# Side-chain preferences of a minibinder against a GIY-YIG domain-containing protein

A phenylalanine on a strand of the target, a GIY-YIG domain-containing protein, lay at the centre of the modelled binding site. Three helices of a 94-residue minibinder converged on its ring, with charged target residues nearby.

Target sequence: MAEQTLNQTFDGYWREPNKSGLPKSSGVYCVYECTHNTSEKTVSIHKLIYIGEAADVNQRVATHDRLEDWKKHVRQGNELCYSFTPVDSYYRERVEAAFIFRHKPPENTEYVKNFPFDKTIVKSTGKIALIDEFFVANTTK

Starting binder sequence: LTEDEVEEIIQEIQSVFRKSLAYYEEKGLGGKKMIEGLKSMLKAIFKSKAAYKAEKKEHPENYNLFVDFISENSKISKELIKEAFDLYVELFMN

Folding the sequences together gives this model.
Amino acid sequence: MAEQTLNQTFDGYWREPNKSGLPKSSGVYCVYECTHNTSEKTVSIHKLIYIGEAADVNQRVATHDRLEDWKKHVRQGNELCYSFTPVDSYYRERVEAAFIFRHKPPENTEYVKNFPFDKTIVKSTGKIALIDEFFVANTTK
Amino acid sequence: LTEDEVEEIIQEIQSVFRKSLAYYEEKGLGGKKMIEGLKSMLKAIFKSKAAYKAEKKEHPENYNLFVDFISENSKISKELIKEAFDLYVELFMN
């Protein structure tokens, strides 16, 4: 049985003005609505909007054609921010699919109701606001 | 409880926690101390077996708050919540 337990550590949060700082590497990224508290230099995470994957997450986020769709989920005075977890190309789609299947972000359409990979146990740490620390994605086919 | 049952219960508890906490935050319910205690307990559970045991011992008020919060916002009994997390940390945490 090709069951996998994946340990994913998220780094973040990069605010939209600072998104050029996202790693130029393979992984999964999460898009959030946040509020920046300039006096405390913190962010408050309000909504998980989208989960994606790329061989170069920095480039993908800089050129993503869905940016305007994501902005529709951002209330006045708030902004977009991003988190990132490194994933090798072999597991990248499976990891992305597991997070989408579990969390069902409003801008995702693939993998929301269908998980076509073997049973995947995910344990996540780090910058994981609105991401479950533990979940199981079971094959739907 | 079997391992598969623990997996299912832990996932249900996390879903309940996420939805209920979002509702409390949206409606301005609960106090800062309550929210911080809930988050502290959740973090300890998913950090390590040692962290879970330490938080229960050193901050039993956070443990009780967490169990009560889940029980009040679901159909899961307090006894089942406690058993599920004790088993979870033994089965899935280092």

All structures and outcomes described here were computed, and none was confirmed by experiment.

In the starting design, that phenylalanine, target F134, was contacted by binder I10 and Q14 on helix 1, F46 on helix 2, and Y88 and F92 on helix 5. Binder D4 and E7 formed salt bridges with target K119, and binder R18 formed one with target D132. Each variant was made from the best design so far and compared with it.

## Helices 1 and 5 along the target strands

F92→I replaced a helix 5 residue that rested against target F134 and made a backbone hydrogen bond to target K123. In the computational screen, the mutation was predicted to weaken binding greatly. No reliable bound structure emerged. Isoleucine is hydrophobic but branches close to the backbone, and it may have lacked the reach and flat face of the ring.

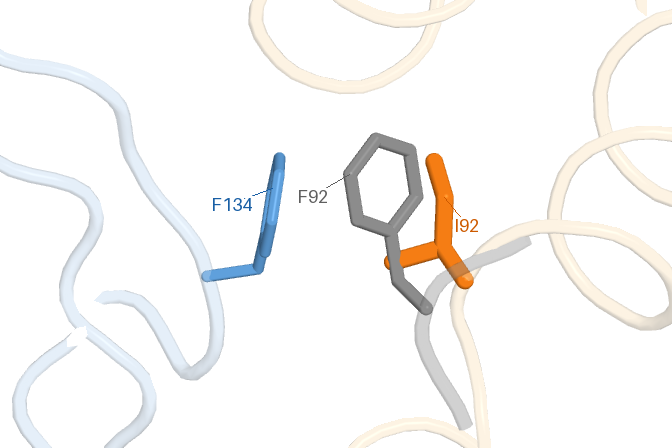
F92→I laid onto the earlier design's pose near target F134, with the old side chain in gray, the new one in orange and the target's residues in blue. Dashes in these pictures mark polar contacts in a single prediction; the discussion ignores those that don't recur across predictions.

R18→P changed the helix 1 arginine that paired with target D132, touched target L130 and lay near the like-charged target R102. Adding it to the binder was expected to make binding much weaker. The variant could not be placed with confidence. Proline has neither a charge nor a backbone amide hydrogen, so it probably disturbed the helix as well as removing the salt bridge.

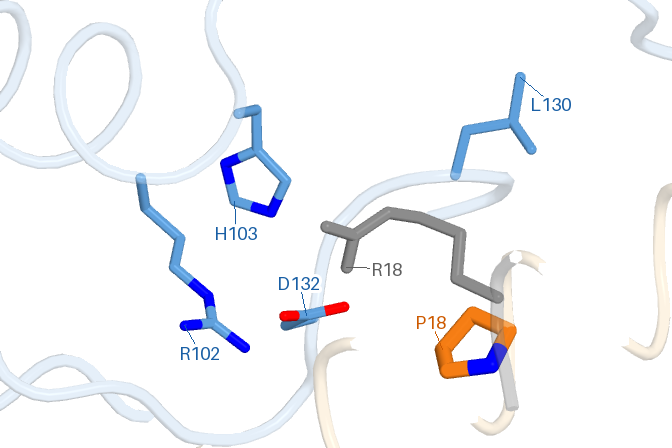
R18→P laid onto the earlier design's pose, with target R102, H103, L130 and D132.

Q14→V/F92→I combined the earlier helix 5 mutation with replacement of binder Q14, which lay against target D132 and F134 and hydrogen-bonded to the backbone of target E133 and F134. This variant was modelled as a far weaker binder than the best design so far. Its position on the target was uncertain. Valine has no side-chain hydrogen bonds to offer, but F92→I alone had already caused a large loss, so the share of Q14→V was unknown.

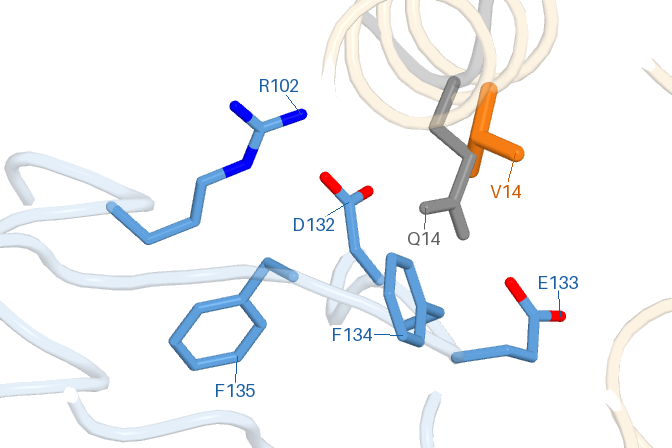
Q14→V laid onto the earlier design's pose, with target R102 and D132 through F135.

E7→D shortened a helix 1 side chain that paired with target K119 and touched target V136. Predicted affinity turned out much lower. No dependable pose was available to explain the loss. Aspartate kept the charge, so its shorter reach or poorer fit to a helix may have been responsible.

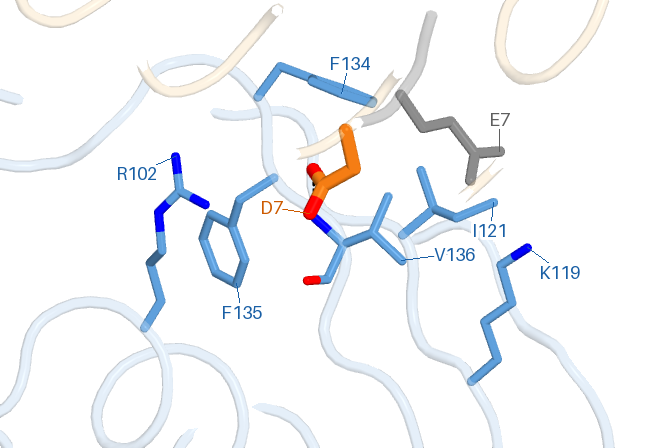
E7→D with nearby target residues including K119, I121, F134 and V136.

Q11→M altered a helix 1 residue that lay across target R102, F135 and V136, with a backbone hydrogen bond to R102 and a hydrogen bond to the backbone of V136. The binder was predicted to hold the target more tightly, and the mutation was carried forward. M11 kept the packing and the R102 bond but gave up the V136 bond, while binder L42 largely lost touch with target E133. A flexible nonpolar chain apparently suited this surface well enough to outweigh those losses.

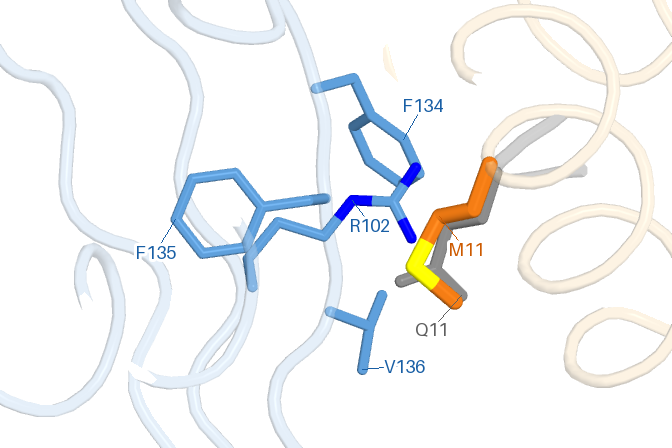
Q11→M with target R102, F134, F135 and V136.

## The acidic loop and its neighbours

L42→K/F92→Y changed the helix 2 leucine that now only grazed target E133, together with the helix 5 residue that contacted target F134 and K123. With both in place, the modelled binder appeared to outbind the best design so far by a wide margin, and both were kept. K42 formed a salt bridge with target E133, and Y92 preserved the contacts of the phenylalanine. The new charge pair was a plausible source of the gain, although neither mutation was tested alone.

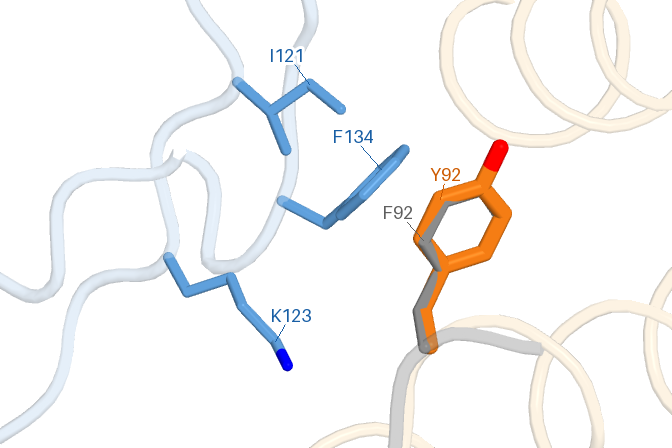
F92→Y with target I121, K123 and F134.

K42→Y/Y92→V revisited both positions, replacing the lysine paired with target E133 and the ring against target F134. The screen predicted that this would weaken binding sharply. Y42 touched and hydrogen-bonded to target E133, and V92 still contacted target F134 and K123. Binder R18 moved away from target R102, gaining a salt bridge with target E133 and a hydrogen bond to the backbone of target I131. These gains apparently could not offset the loss of the lysine's charge, the ring at position 92, or both.

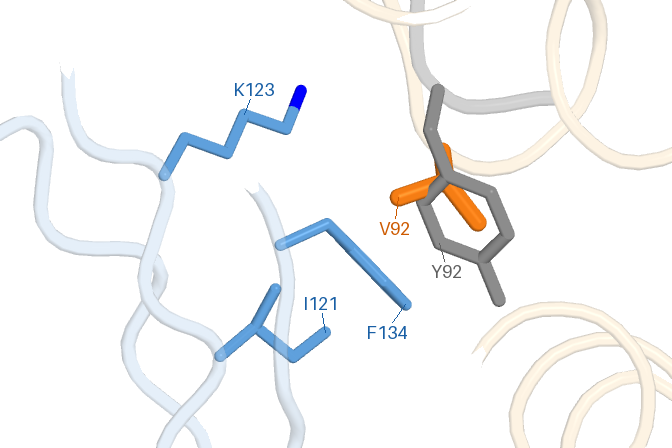
Y92→V with target I121, K123 and F134.

Q14→V/K42→L replaced two polar binder residues: Q14, which touched target D132 and bonded to the backbone of target F134, and K42, the partner of target E133. Adding the pair was expected to make binding weaker. V14 and L42 still touched target D132 and E133, respectively, but the hydrogen bond and salt bridge were gone. Elsewhere, binder E7 reached target F134 and approached the like-charged target E3, and binder R18 bonded to the backbone of target I128. Nonpolar contact was probably a poor substitute for polar pairing along this loop.

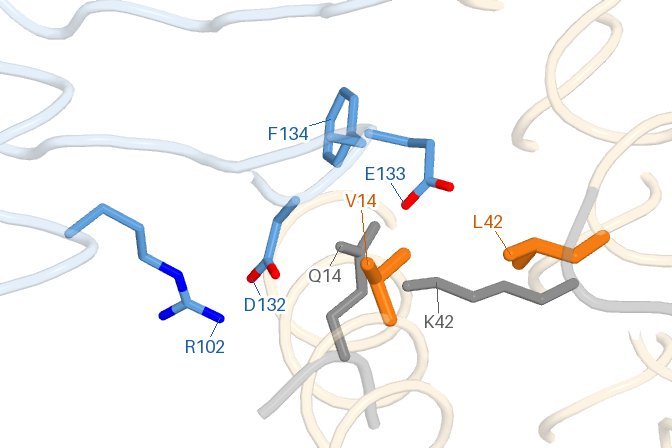
Q14→V/K42→L with target R102, D132, E133 and F134.

E8→D/K42→E shortened a helix 1 residue with no consistent target contact and reversed the charge facing target E133. The variant was computed to be a far weaker binder than the best design so far. D8 remained without a stable partner, while E42 placed a negative charge beside target E133. Repulsion in place of a salt bridge was the likeliest cause, though an effect of D8 on the helix could not be excluded.

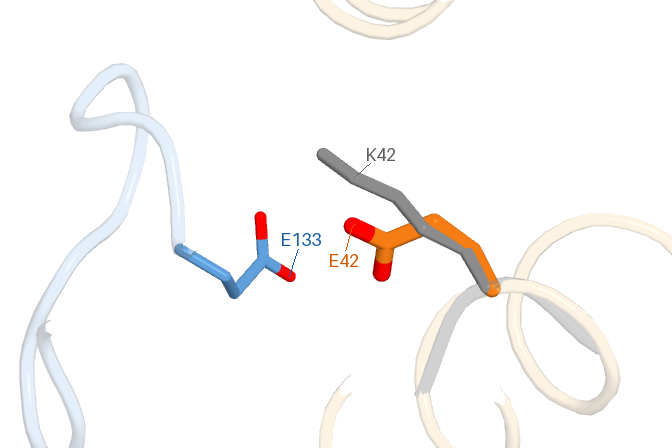
K42→E with target E133.

R18→V put a short nonpolar side chain where the arginine had reached target L130 and D132, near target R102. Computed affinity came out lower. V18 only brushed target D132. The arginine's salt bridge and packing therefore seemed to be worth more than any repulsion from target R102.

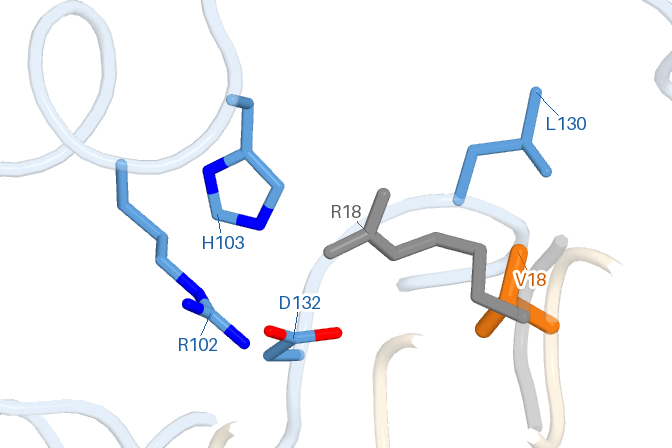
R18→V with target R102, H103, L130 and D132.

## The surface around target F134 and R102

E7→A/Y88→F removed the helix 1 glutamate that contacted target K119 and V136, and took the hydroxyl off a helix 5 ring that rested on target F134. With these mutations in place, the binder was predicted to outbind the best design so far, and both were carried forward. A7 and F88 each packed against target F134, and binder S15 gained a hydrogen bond to target R102. A more nonpolar enclosure for the target ring may have helped, as may alanine's preference for helices, but the mutations were not separated. The salt bridge from position 7 proved dispensable here, suggesting that its loss alone would not explain the E7→D result.

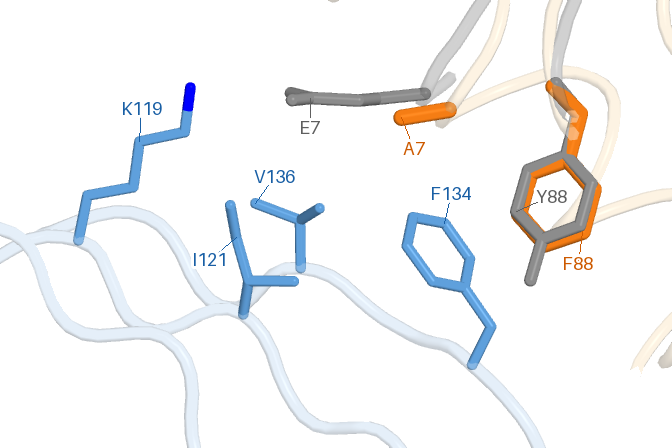
E7→A/Y88→F with target K119, I121, F134 and V136.

M11→D/Q14→N replaced the methionine lying on target R102, F135 and V136, and shortened the glutamine that touched target D132 and bonded to the backbone of target E133 and F134. This binder was predicted to hold the target more loosely. D11 formed a salt bridge with target R102 and a hydrogen bond to the backbone of target V136, while N14 kept only the bond to target F134. Binder E8 gained polar contacts with target K119 and N138, but binder S15 lost target R102 and binder R18 lost target L130. The added polar contacts may not have repaid the cost of partly burying a charge or of shortening residue 14.

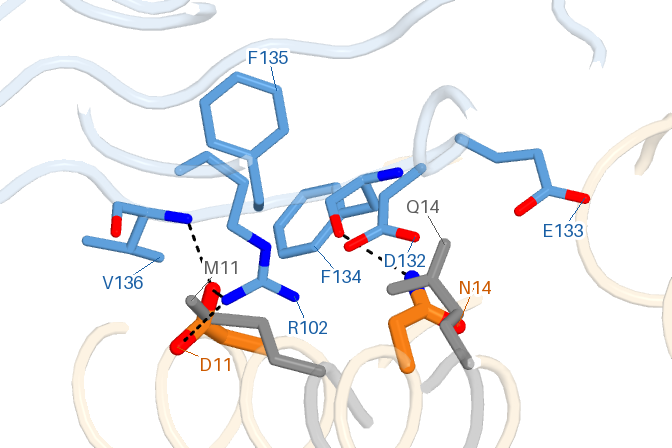
M11→D/Q14→N with target R102 and D132 through V136.

R18→Y/F88→M exchanged the arginine contacting target L130 and D132 and one of the rings against target F134. In the screen, the pair was predicted to weaken binding greatly. Y18 hydrogen-bonded to target E133, M88 made no lasting target contact, and binder A7 gained contact with target V136. Losing the D132 salt bridge, part of the aromatic enclosure, or both probably accounted for the drop.

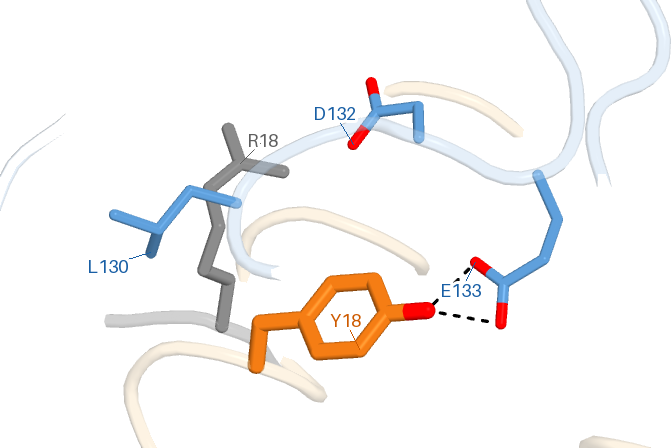
R18→Y with target L130, D132 and E133.

I10→F enlarged a helix 1 side chain that sat directly against target F134. Adding it was expected to make binding much weaker. F10 still touched that ring, but binder F46 no longer did, and the hydrogen bond from binder S15 to target R102 disappeared. The extra bulk likely crowded a cluster that was already well filled.

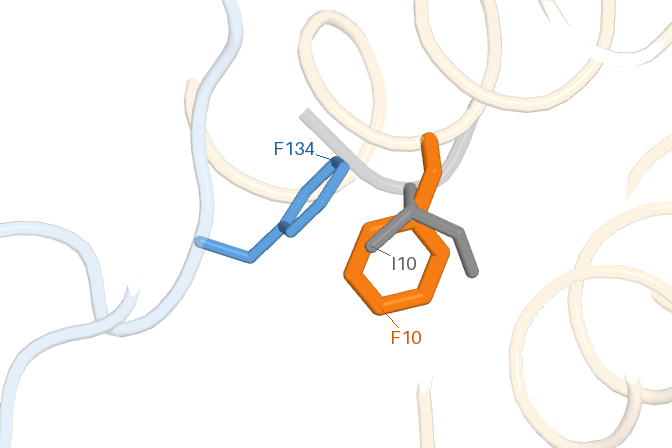
I10→F with target F134.

M11→F/Q14→Y placed rings at two helix 1 positions, one lying on target R102, F135 and V136 and the other bonded to the backbone of target E133 and F134. The variant was predicted to be a far weaker binder than the best design so far. It yielded no trustworthy bound arrangement, so contacts could not explain the result. Two bulky groups on neighbouring turns may have kept the helix from settling against the target strand.

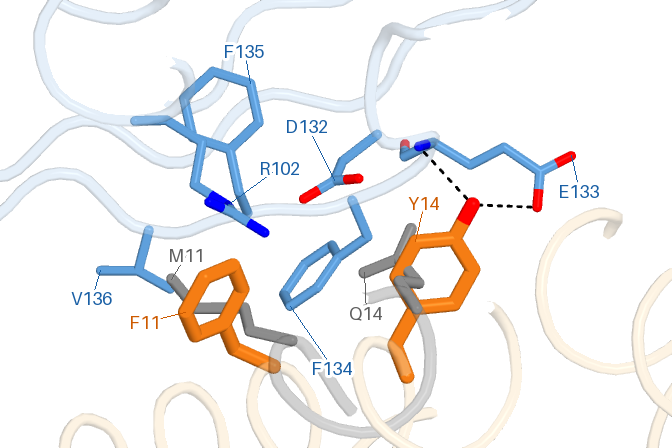
M11→F/Q14→Y with target R102 and D132 through V136.

M11→F alone replaced the methionine on target R102, F135 and V136 while leaving binder Q14 intact. Modelled affinity turned out lower, though by less than for the double mutation. F11 touched target R102, D132 and F135 but lost the V136 contact and the backbone hydrogen bond to R102. Binder S15 also lost its bond to target R102, while binder E8 paired with that arginine and binder A7 reached target V136. The rigid ring seemed to fit less well than methionine, and the comparison implied that Q14→Y had added a penalty of its own.

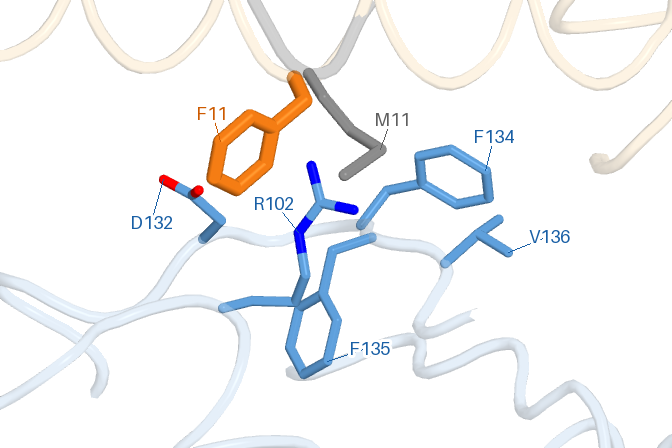
M11→F with target R102, D132, F134, F135 and V136.

## The rim beside target K123

M93→K changed a helix 5 residue that made only glancing contact with target K123. The binder was predicted to hold the target more loosely. K93 had no persistent target partner, so the contacts did not explain the loss, although a positive charge near target K123 may have been unfavourable.

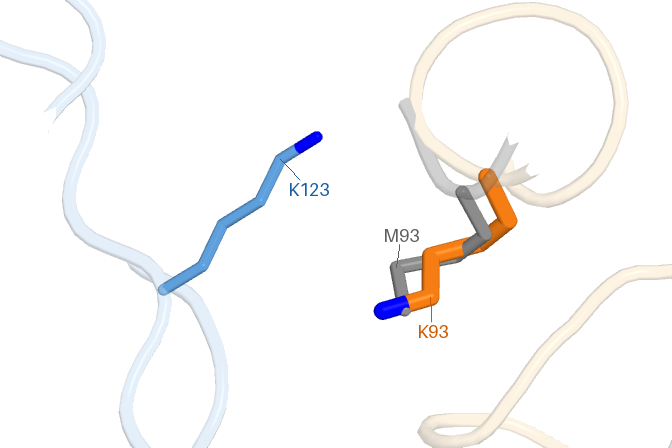
M93→K with target K123.

## The interface as a whole

The best design overall carried E7→A/Q11→M/L42→K/Y88→F/F92→Y. It was predicted to bind far more strongly than the starting design, and its interface was modelled with confidence.

Final binder sequence: LTEDEVAEIIMEIQSVFRKSLAYYEEKGLGGKKMIEGLKSMKKAIFKSKAAYKAEKKEHPENYNLFVDFISENSKISKELIKEAFDLFVELYMN

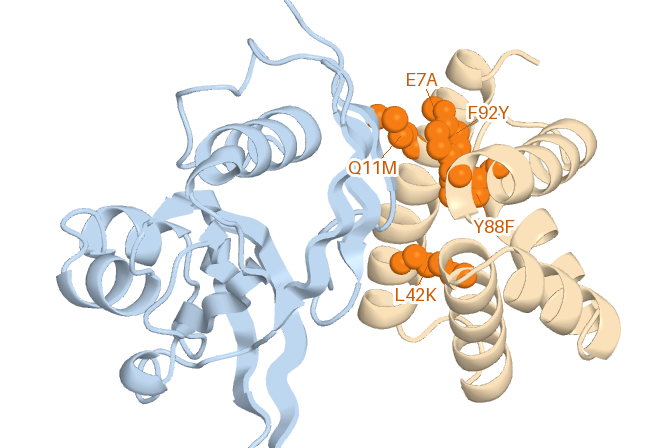
The whole final complex, with the target in pale blue, the binder in pale orange and the side chains that differ from the start as orange spheres.

The predictions favoured a closely fitted, largely nonpolar enclosure for target F134, built from a small A7, an aliphatic I10 and the rings of F46, F88 and Y92 on the binder. Y92 also touched target I121 and kept the backbone hydrogen bond to target K123. Beside this cluster, flexible methionine was the preferred residue among those tried at binder position 11, where it lay across target R102, F135 and V136.

Around that core, the predictions favoured polar side chains matched to their partners. Binder Q14 bonded to the backbone of target E133 and F134, while positive charges at binder R18 and K42 met target D132 and E133. Binder D4 and S15 contacted target K119 and R102, respectively, although neither was varied.

The predictions argued against rings at binder positions 10, 11 and 14, aspartate at 7, lysine at 93, short branched residues at 92 and replacement of R18, particularly by proline. Variants that gave up the positive charge at 42, the glutamine at 14 or the ring at 88 were also disfavoured, though each carried a second mutation. Extra hydrogen bonds and salt bridges did not by themselves raise predicted affinity when they came at the expense of these contacts.